# Minibinder mutations against a Polyangium DUF4142 domain-containing protein

The binder covered a largely helical surface of the target, a DUF4142 domain-containing protein from Polyangium, where aromatic and aliphatic side chains lay among charged ones. All structures and binding effects described here were computed, and none was measured.

Target sequence: MNKFFMAIMLATMGMSSVALAETPEEEAAAELAVAYDDAQFVKAAASSNLWSVKAARLAVRLAKNSKVEALALQDLAEHVNVTEGIEALAGKFGVEMPTELEPLGESLFQRLSNLQGNRFDRAYLHTVIESHRYDVAILSLALSSSRDADVKAFAEKNLPILRGHLDAAQEILRTLPQE

Starting binder, 66 residues in three helices: MKKKKKKTVKKFKKKLTKEIKEYIKKSKPSPSKYEFLKPLMKDISKATTVYKVFQIYFYFQVLINL

Structure prediction before any mutation:
Amino acid sequence: MNKFFMAIMLATMGMSSVALAETPEEEAAAELAVAYDDAQFVKAAASSNLWSVKAARLAVRLAKNSKVEALALQDLAEHVNVTEGIEALAGKFGVEMPTELEPLGESLFQRLSNLQGNRFDRAYLHTVIESHRYDVAILSLALSSSRDADVKAFAEKNLPILRGHLDAAQEILRTLPQE
Amino acid sequence: MKKKKKKTVKKFKKKLTKEIKEYIKKSKPSPSKYEFLKPLMKDISKATTVYKVFQIYFYFQVLINL
């Protein structure tokens, strides 16, 4: 597991106290909990959800492998549904919903859109894996650190769905031809 | 509290910068891939939240697998 995400995963284990962190990973998790902010979480989730919707929509058109297409359809439907939950939280915390990807995300989206066949399928699965690792990390931090019931409910509802998509993407990727 | 948040952000920016530099040194990426790494490094310097740092990390991981 990557050390960035190890620290966030430790935050979900109830290690919210900064006083007794014994490892670098525990210290990082405690620091993240102290730095937690509901509005910043909602902004991050909204941005990530927009990326996921755009990427899944692209994969529905471009996927070669039927399991990749099926995952893209499922991911698209789930992240479109998530948009309503994010909009409610955004209204609550004064966060403006993004309508465009930020420049770096747009640049990567364009690179993805120029791929075809098995190379597209593999690249899309890597984007799903990494975006869902990010989503699990930020929702886990929100679940363990937020004092807002609506934020906690949103994170609690969506974490198992995101973990399921992550696992499915990893399994499909293992079955595809190497490039 | 505000100072602790800024210190945390700076710490994670430093960790991410180090990881990208180590990747460049070990993997010696193609000129095309290296040109994408420059904007990533620039966005790290501008980042003011841990969420932005983690988002840049996610983009970095995607990029190295394209």

Each round mutated the reference, meaning the best design up to that point, and was compared with it.

## 1. K5R and L16Q

Think of K5R with L16Q, both in helix 1, as neutral for predicted binding. Binder Arg5 stayed against target Ala35 and added a hydrogen bond to the backbone of target Tyr36, while binder Gln16 sat more firmly on target Phe4. Lost hydrogen bonds to target Asn2 may have offset these gains. Neither mutation was kept.

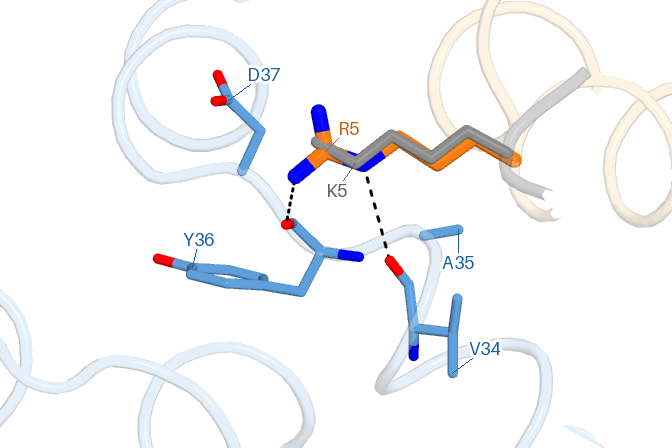
K5R is shown with the old side chain in gray, the new one in orange and target Val34, Ala35, Tyr36 and Asp37 in blue. Only one of the repeated predictions is pictured each time, with dashes for its possible hydrogen bonds; the description keeps to bonds found in a majority of the models.

## 2. V50S and V53I

The V50S and V53I variant was predicted to be less able to bind, and was dropped. In helix 3, binder Val50 had rested on target Leu32, which the smaller, polar serine only grazed. Binder Ile53 preserved the contact with target Phe4, making the serine the likelier cause.

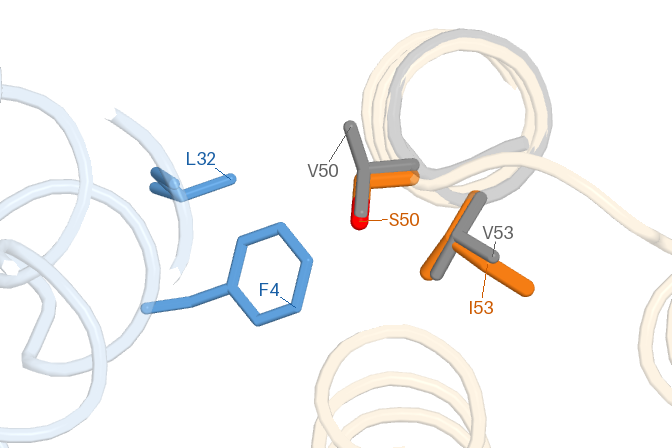
V50S and V53I are shown with target Phe4 and Leu32.

## 3. Y59T

Following Y59T, the modelled complex showed essentially unchanged binding. Binder Tyr59, in helix 3, had spanned target Trp51, Leu104, Gly105 and Leu108 and hydrogen-bonded to target Glu102. Threonine reached only Leu104, but binder Gln55 and Ile56 also met that leucine, perhaps compensating. The reference kept its tyrosine.

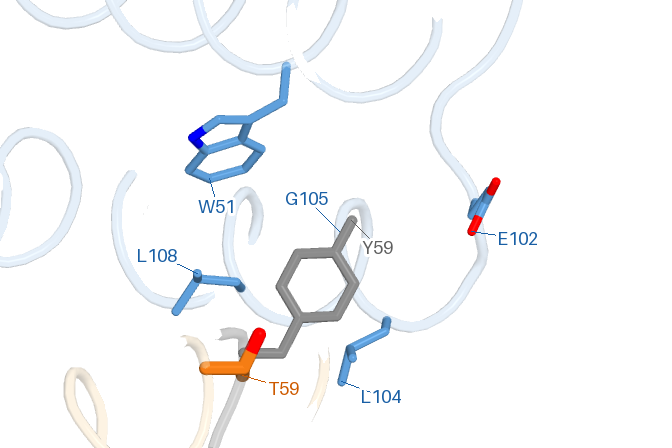
Y59T is shown with target Trp51, Glu102, Leu104, Gly105 and Leu108.

## 4. E19A

In this binder, E19A did not appreciably alter predicted binding, and it was not adopted. Alanine in helix 1 gave up the glutamate's hydrogen bond to target Asn2, and the salt bridge from binder Lys52 to target Glu102 also disappeared. Both links seemed dispensable.

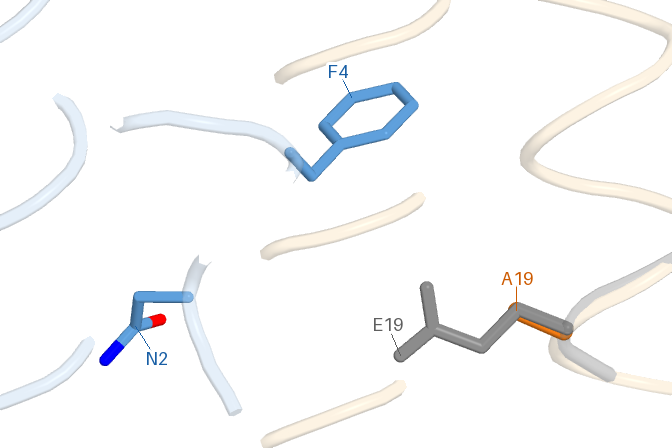
E19A is shown with target Asn2 and Phe4.

## 5. K52Y and Y59V

K52Y with Y59V amounted to a neutral change in computed binding. Binder Tyr52 traded the lysine's salt bridge with target Glu102 for contact with target Leu104. That leucine was also the only partner left to binder Val59, suggesting again that smaller residues could serve there. The reference stood.

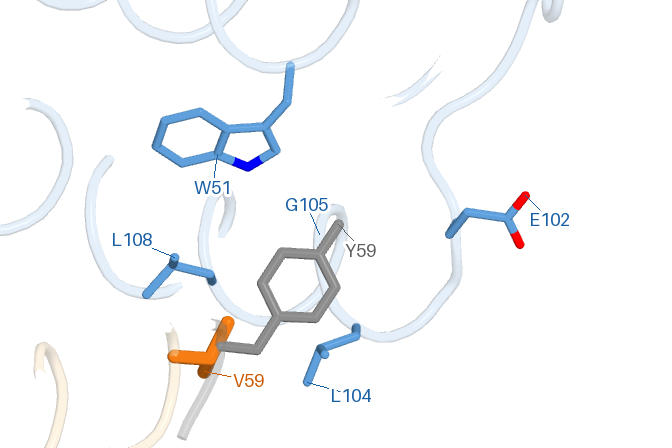
Y59V is shown with target Trp51, Glu102, Leu104, Gly105 and Leu108.

## 6. Q55R and N65Q

The Q55R and N65Q variant was expected to bind about as well as the reference, and was set aside. In helix 3, binder Arg55 hydrogen-bonded to target Ser48 instead of Ser47 and stayed against target Tyr134. Binder Gln65 added a hydrogen bond to target His126, but binder Phe58 lost touch with target Tyr134.

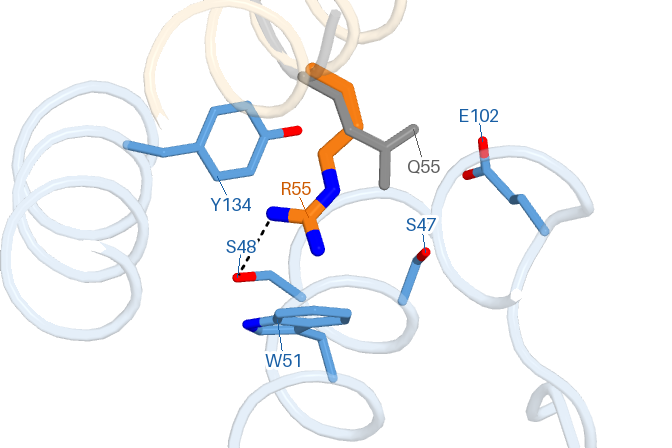
Q55R is shown with target Ser47, Ser48, Trp51, Glu102 and Tyr134.

## 7. L66D

Following L66D, the complex showed impaired predicted binding, so leucine stayed. The binder's last residue had lain against target Arg111, and aspartate formed a salt bridge with it instead. Binder Leu63 also lost target Leu108. An exposed charge pair probably could not repay the lost nonpolar contact.

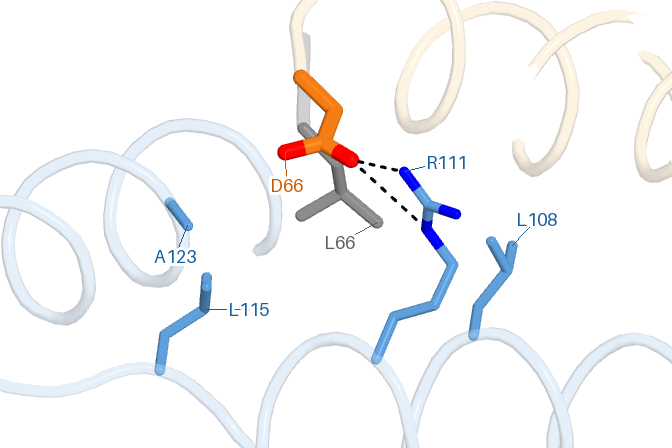
L66D is shown with target Leu108, Arg111, Leu115 and Ala123.

## 8. F36I and F58M

Together, F36I and F58M boosted predicted binding, and this variant became the reference. In helix 2, binder Ile36 met target Leu108 and Arg111, where phenylalanine had met Ser107 and Arg111. In helix 3, binder Met58 gave up target Trp51 but retained target Glu130, Ser131 and Tyr134.

The binder also gained a backbone hydrogen bond between its Ser32 and target Arg111, and its Leu66 reached target Leu112. Slimmer side chains may have let the helices settle better, though neither mutation could be credited alone.

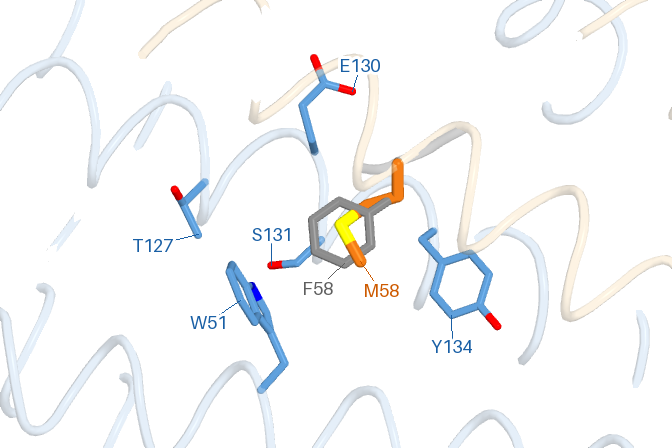
F58M is shown with target Trp51, Thr127, Glu130, Ser131 and Tyr134.

## 9. V50A

Think of V50A as a downgrade to predicted binding. Like serine earlier, alanine scarcely reached target Leu32, and binder Ser32 and Ile36 also lost their hold on target Arg111. Since alanine is nonpolar, missing bulk best explained both results at this position. Valine was retained.

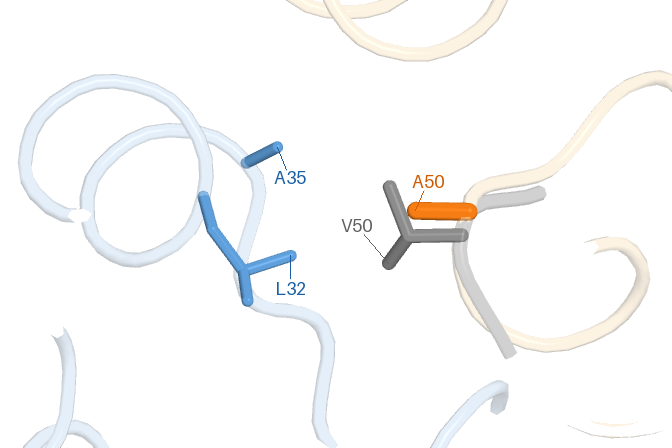
V50A is shown with target Leu32 and Ala35.

## 10. L16A and L40F

The L16A and L40F variant was predicted to be about as able to bind as the reference, which stood. Binder Ala16 made firmer contact with target Phe4 than leucine had. In helix 2, binder Phe40 lay on target Leu104 just as leucine did, so the larger ring found no new partner.

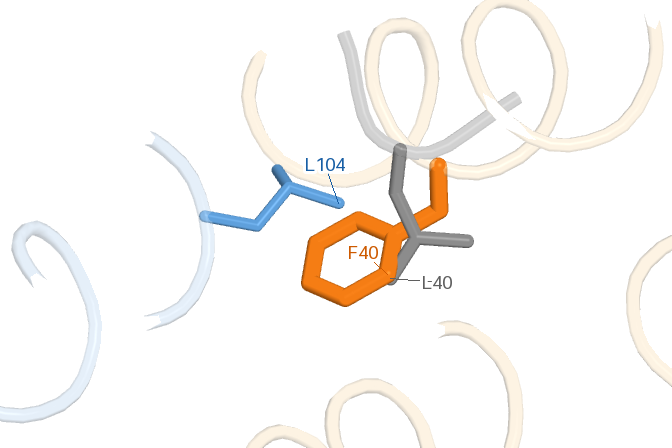
L40F is shown with target Leu104.

## 11. Y51W

Following Y51W, computed binding was little changed, and the mutation was not kept. Binder Tyr51, early in helix 3, had occupied a pocket of target Tyr36, Gln40, Phe41, Ala44 and Ile138. Tryptophan additionally reached target Leu32 and Leu141, but the backbone hydrogen bond with target Tyr134 was lost and helix 1 contacts shifted, possibly cancelling the gain.

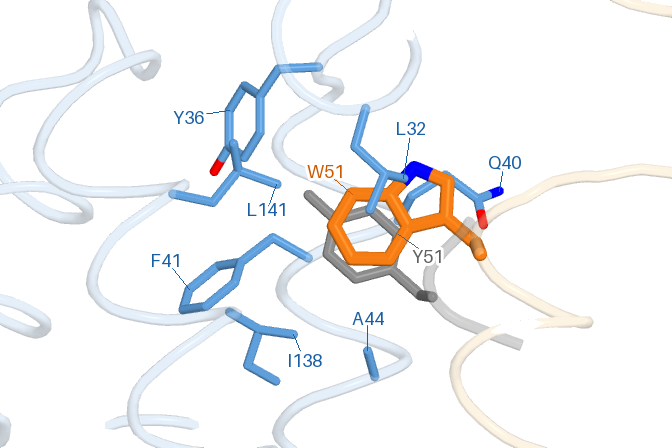
Y51W is shown with target Leu32, Tyr36, Gln40, Phe41, Ala44, Ile138 and Leu141.

## 12. I36E and Y57F

In this binder, I36E with Y57F left predicted binding about level, and neither was adopted. Binder Glu36 gave up target Leu108 but formed a salt bridge with target Arg111. Binder Phe57, in helix 3, still covered target Asn2, Phe4 and Phe5, though without a hydroxyl it no longer hydrogen-bonded to Asn2.

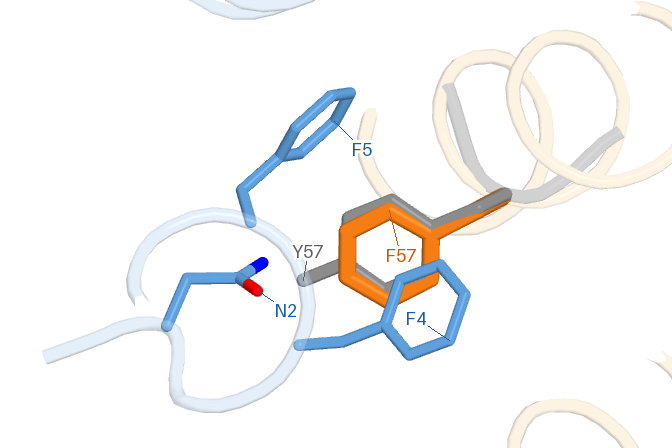
Y57F is shown with target Asn2, Phe4 and Phe5.

## 13. F12I and F54K

F12I with F54K was a large downgrade to predicted binding and was discarded. Binder Phe12 and Phe54 had both pressed against target Phe4 and Leu32, with Phe54 also meeting target Ile8 and Tyr134. The variant could not be placed reliably, so its contacts were unknown. Burying a charged lysine there was plausibly costly, but the smaller isoleucine may have contributed.

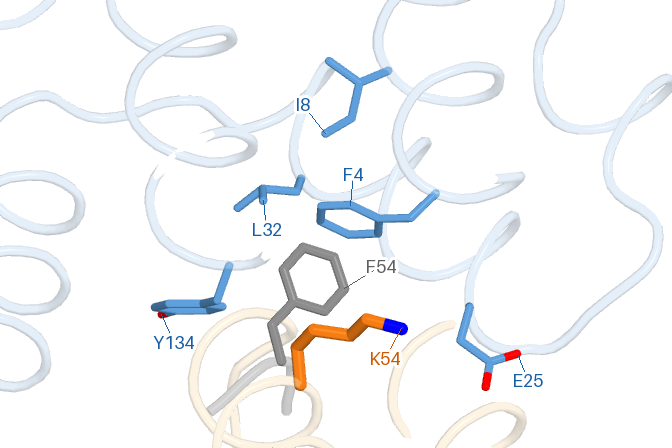
F54K is shown with target Phe4, Ile8, Glu25, Leu32 and Tyr134.

## 14. E19A and M58L

The E19A and M58L variant was expected to bind less well, and the reference stayed. Binder Glu19 had only brushed target Phe4, and its replacement had been neutral earlier, which pointed toward binder Leu58. Leucine touched the same target residues as methionine, but backbone hydrogen bonds with target Arg111 and Tyr134 were lost. Its branched shape may have fitted less easily.

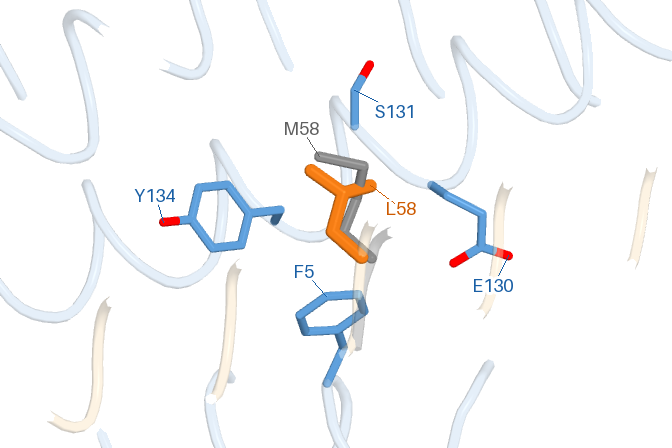
M58L is shown with target Phe5, Glu130, Ser131 and Tyr134.

## 15. Y57L

Following Y57L, the modelled complex showed much the same binding. Leucine lost the tyrosine's contact and hydrogen bond with target Asn2 but still covered target Phe4 and Phe5. Nonpolar cover apparently sufficed, even without a ring. The mutation was not carried forward.

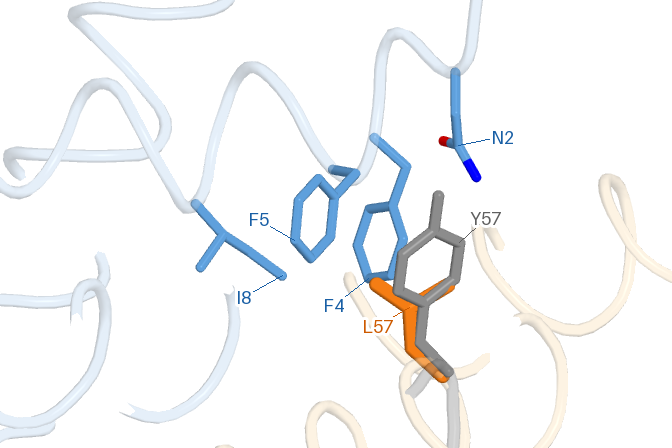
Y57L is shown with target Asn2, Phe4, Phe5 and Ile8.

## 16. Y51F

In this binder, Y51F boosted predicted binding and gave a new reference. Phenylalanine retained the tyrosine's pocket contacts and added target Leu141. Unlike tryptophan, it also preserved the backbone hydrogen bond with target Tyr134. The mostly nonpolar pocket probably suited a compact ring with no hydroxyl to bury.

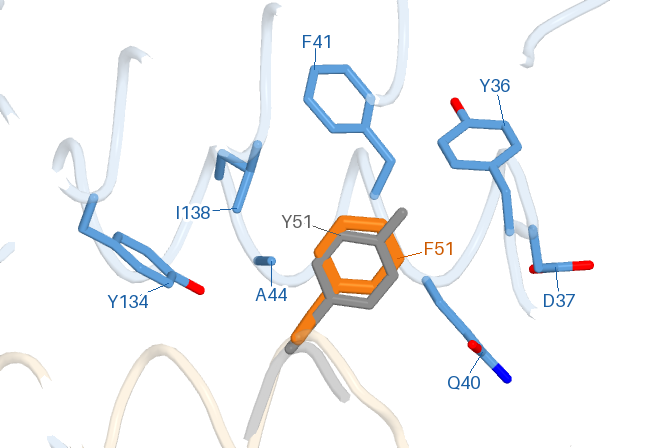
Y51F is shown with target Tyr36, Asp37, Gln40, Phe41, Ala44, Tyr134 and Ile138.

## 17. F54H and Y59I

Think of F54H with Y59I as a large downgrade to predicted binding. The more polar binder His54 kept target Ile8 and Tyr134 but lost Phe4 and Leu32. Binder Ile59 kept only target Leu104 and Leu108, and polar links from helix 2 to target Arg111 vanished. Smaller residues had been tolerated at position 59, so histidine was the likelier cause. Both mutations were rejected.

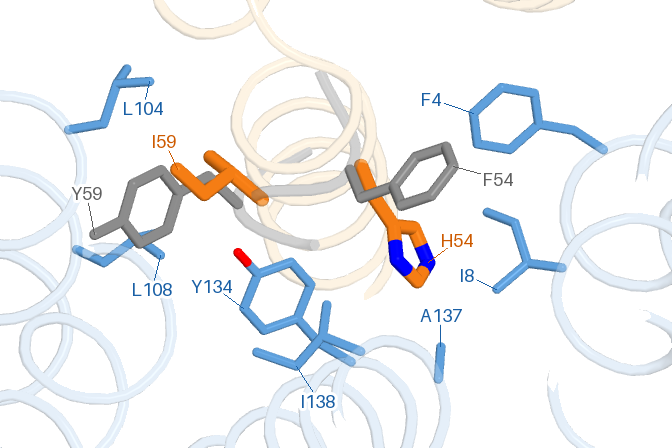
F54H and Y59I are shown with target Phe4, Ile8, Leu104, Leu108, Tyr134, Ala137 and Ile138.

## The final design

The best design came from round 16 and carried F36I, F58M and Y51F. It was predicted to bind far better than the starting binder, with a confidently modelled interface.

Final sequence: MKKKKKKTVKKFKKKLTKEIKEYIKKSKPSPSKYEILKPLMKDISKATTVFKVFQIYMYFQVLINL

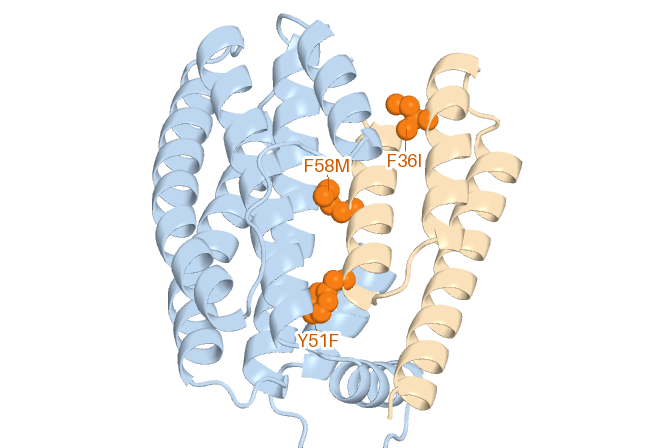
The whole final complex is shown with the target in pale blue, the binder in pale orange and side chains differing from the start as orange spheres.

## What the predictions favored

The predictions favored a nonpolar core centered on binder helix 3. This meant phenylalanine at position 51 in the pocket by target Phe41 and Ile138, valine at 50 against target Leu32, and phenylalanines at 54 and 12 over target Phe4 and Leu32. Flexible methionine at binder position 58, beside target Tyr134, did well when paired with isoleucine at 36, and leucine was preferred to aspartate at 66.

Binder positions 57 and 59 accepted smaller side chains that still covered target Phe4 and Phe5, or Leu104, respectively. Added hydrogen bonds and salt bridges around the rim brought no predicted gain on their own. The changes to avoid were shrinking binder Val50, putting aspartate at 66 and, on the evidence of paired mutations, placing leucine at 58 or a polar or charged residue at 54.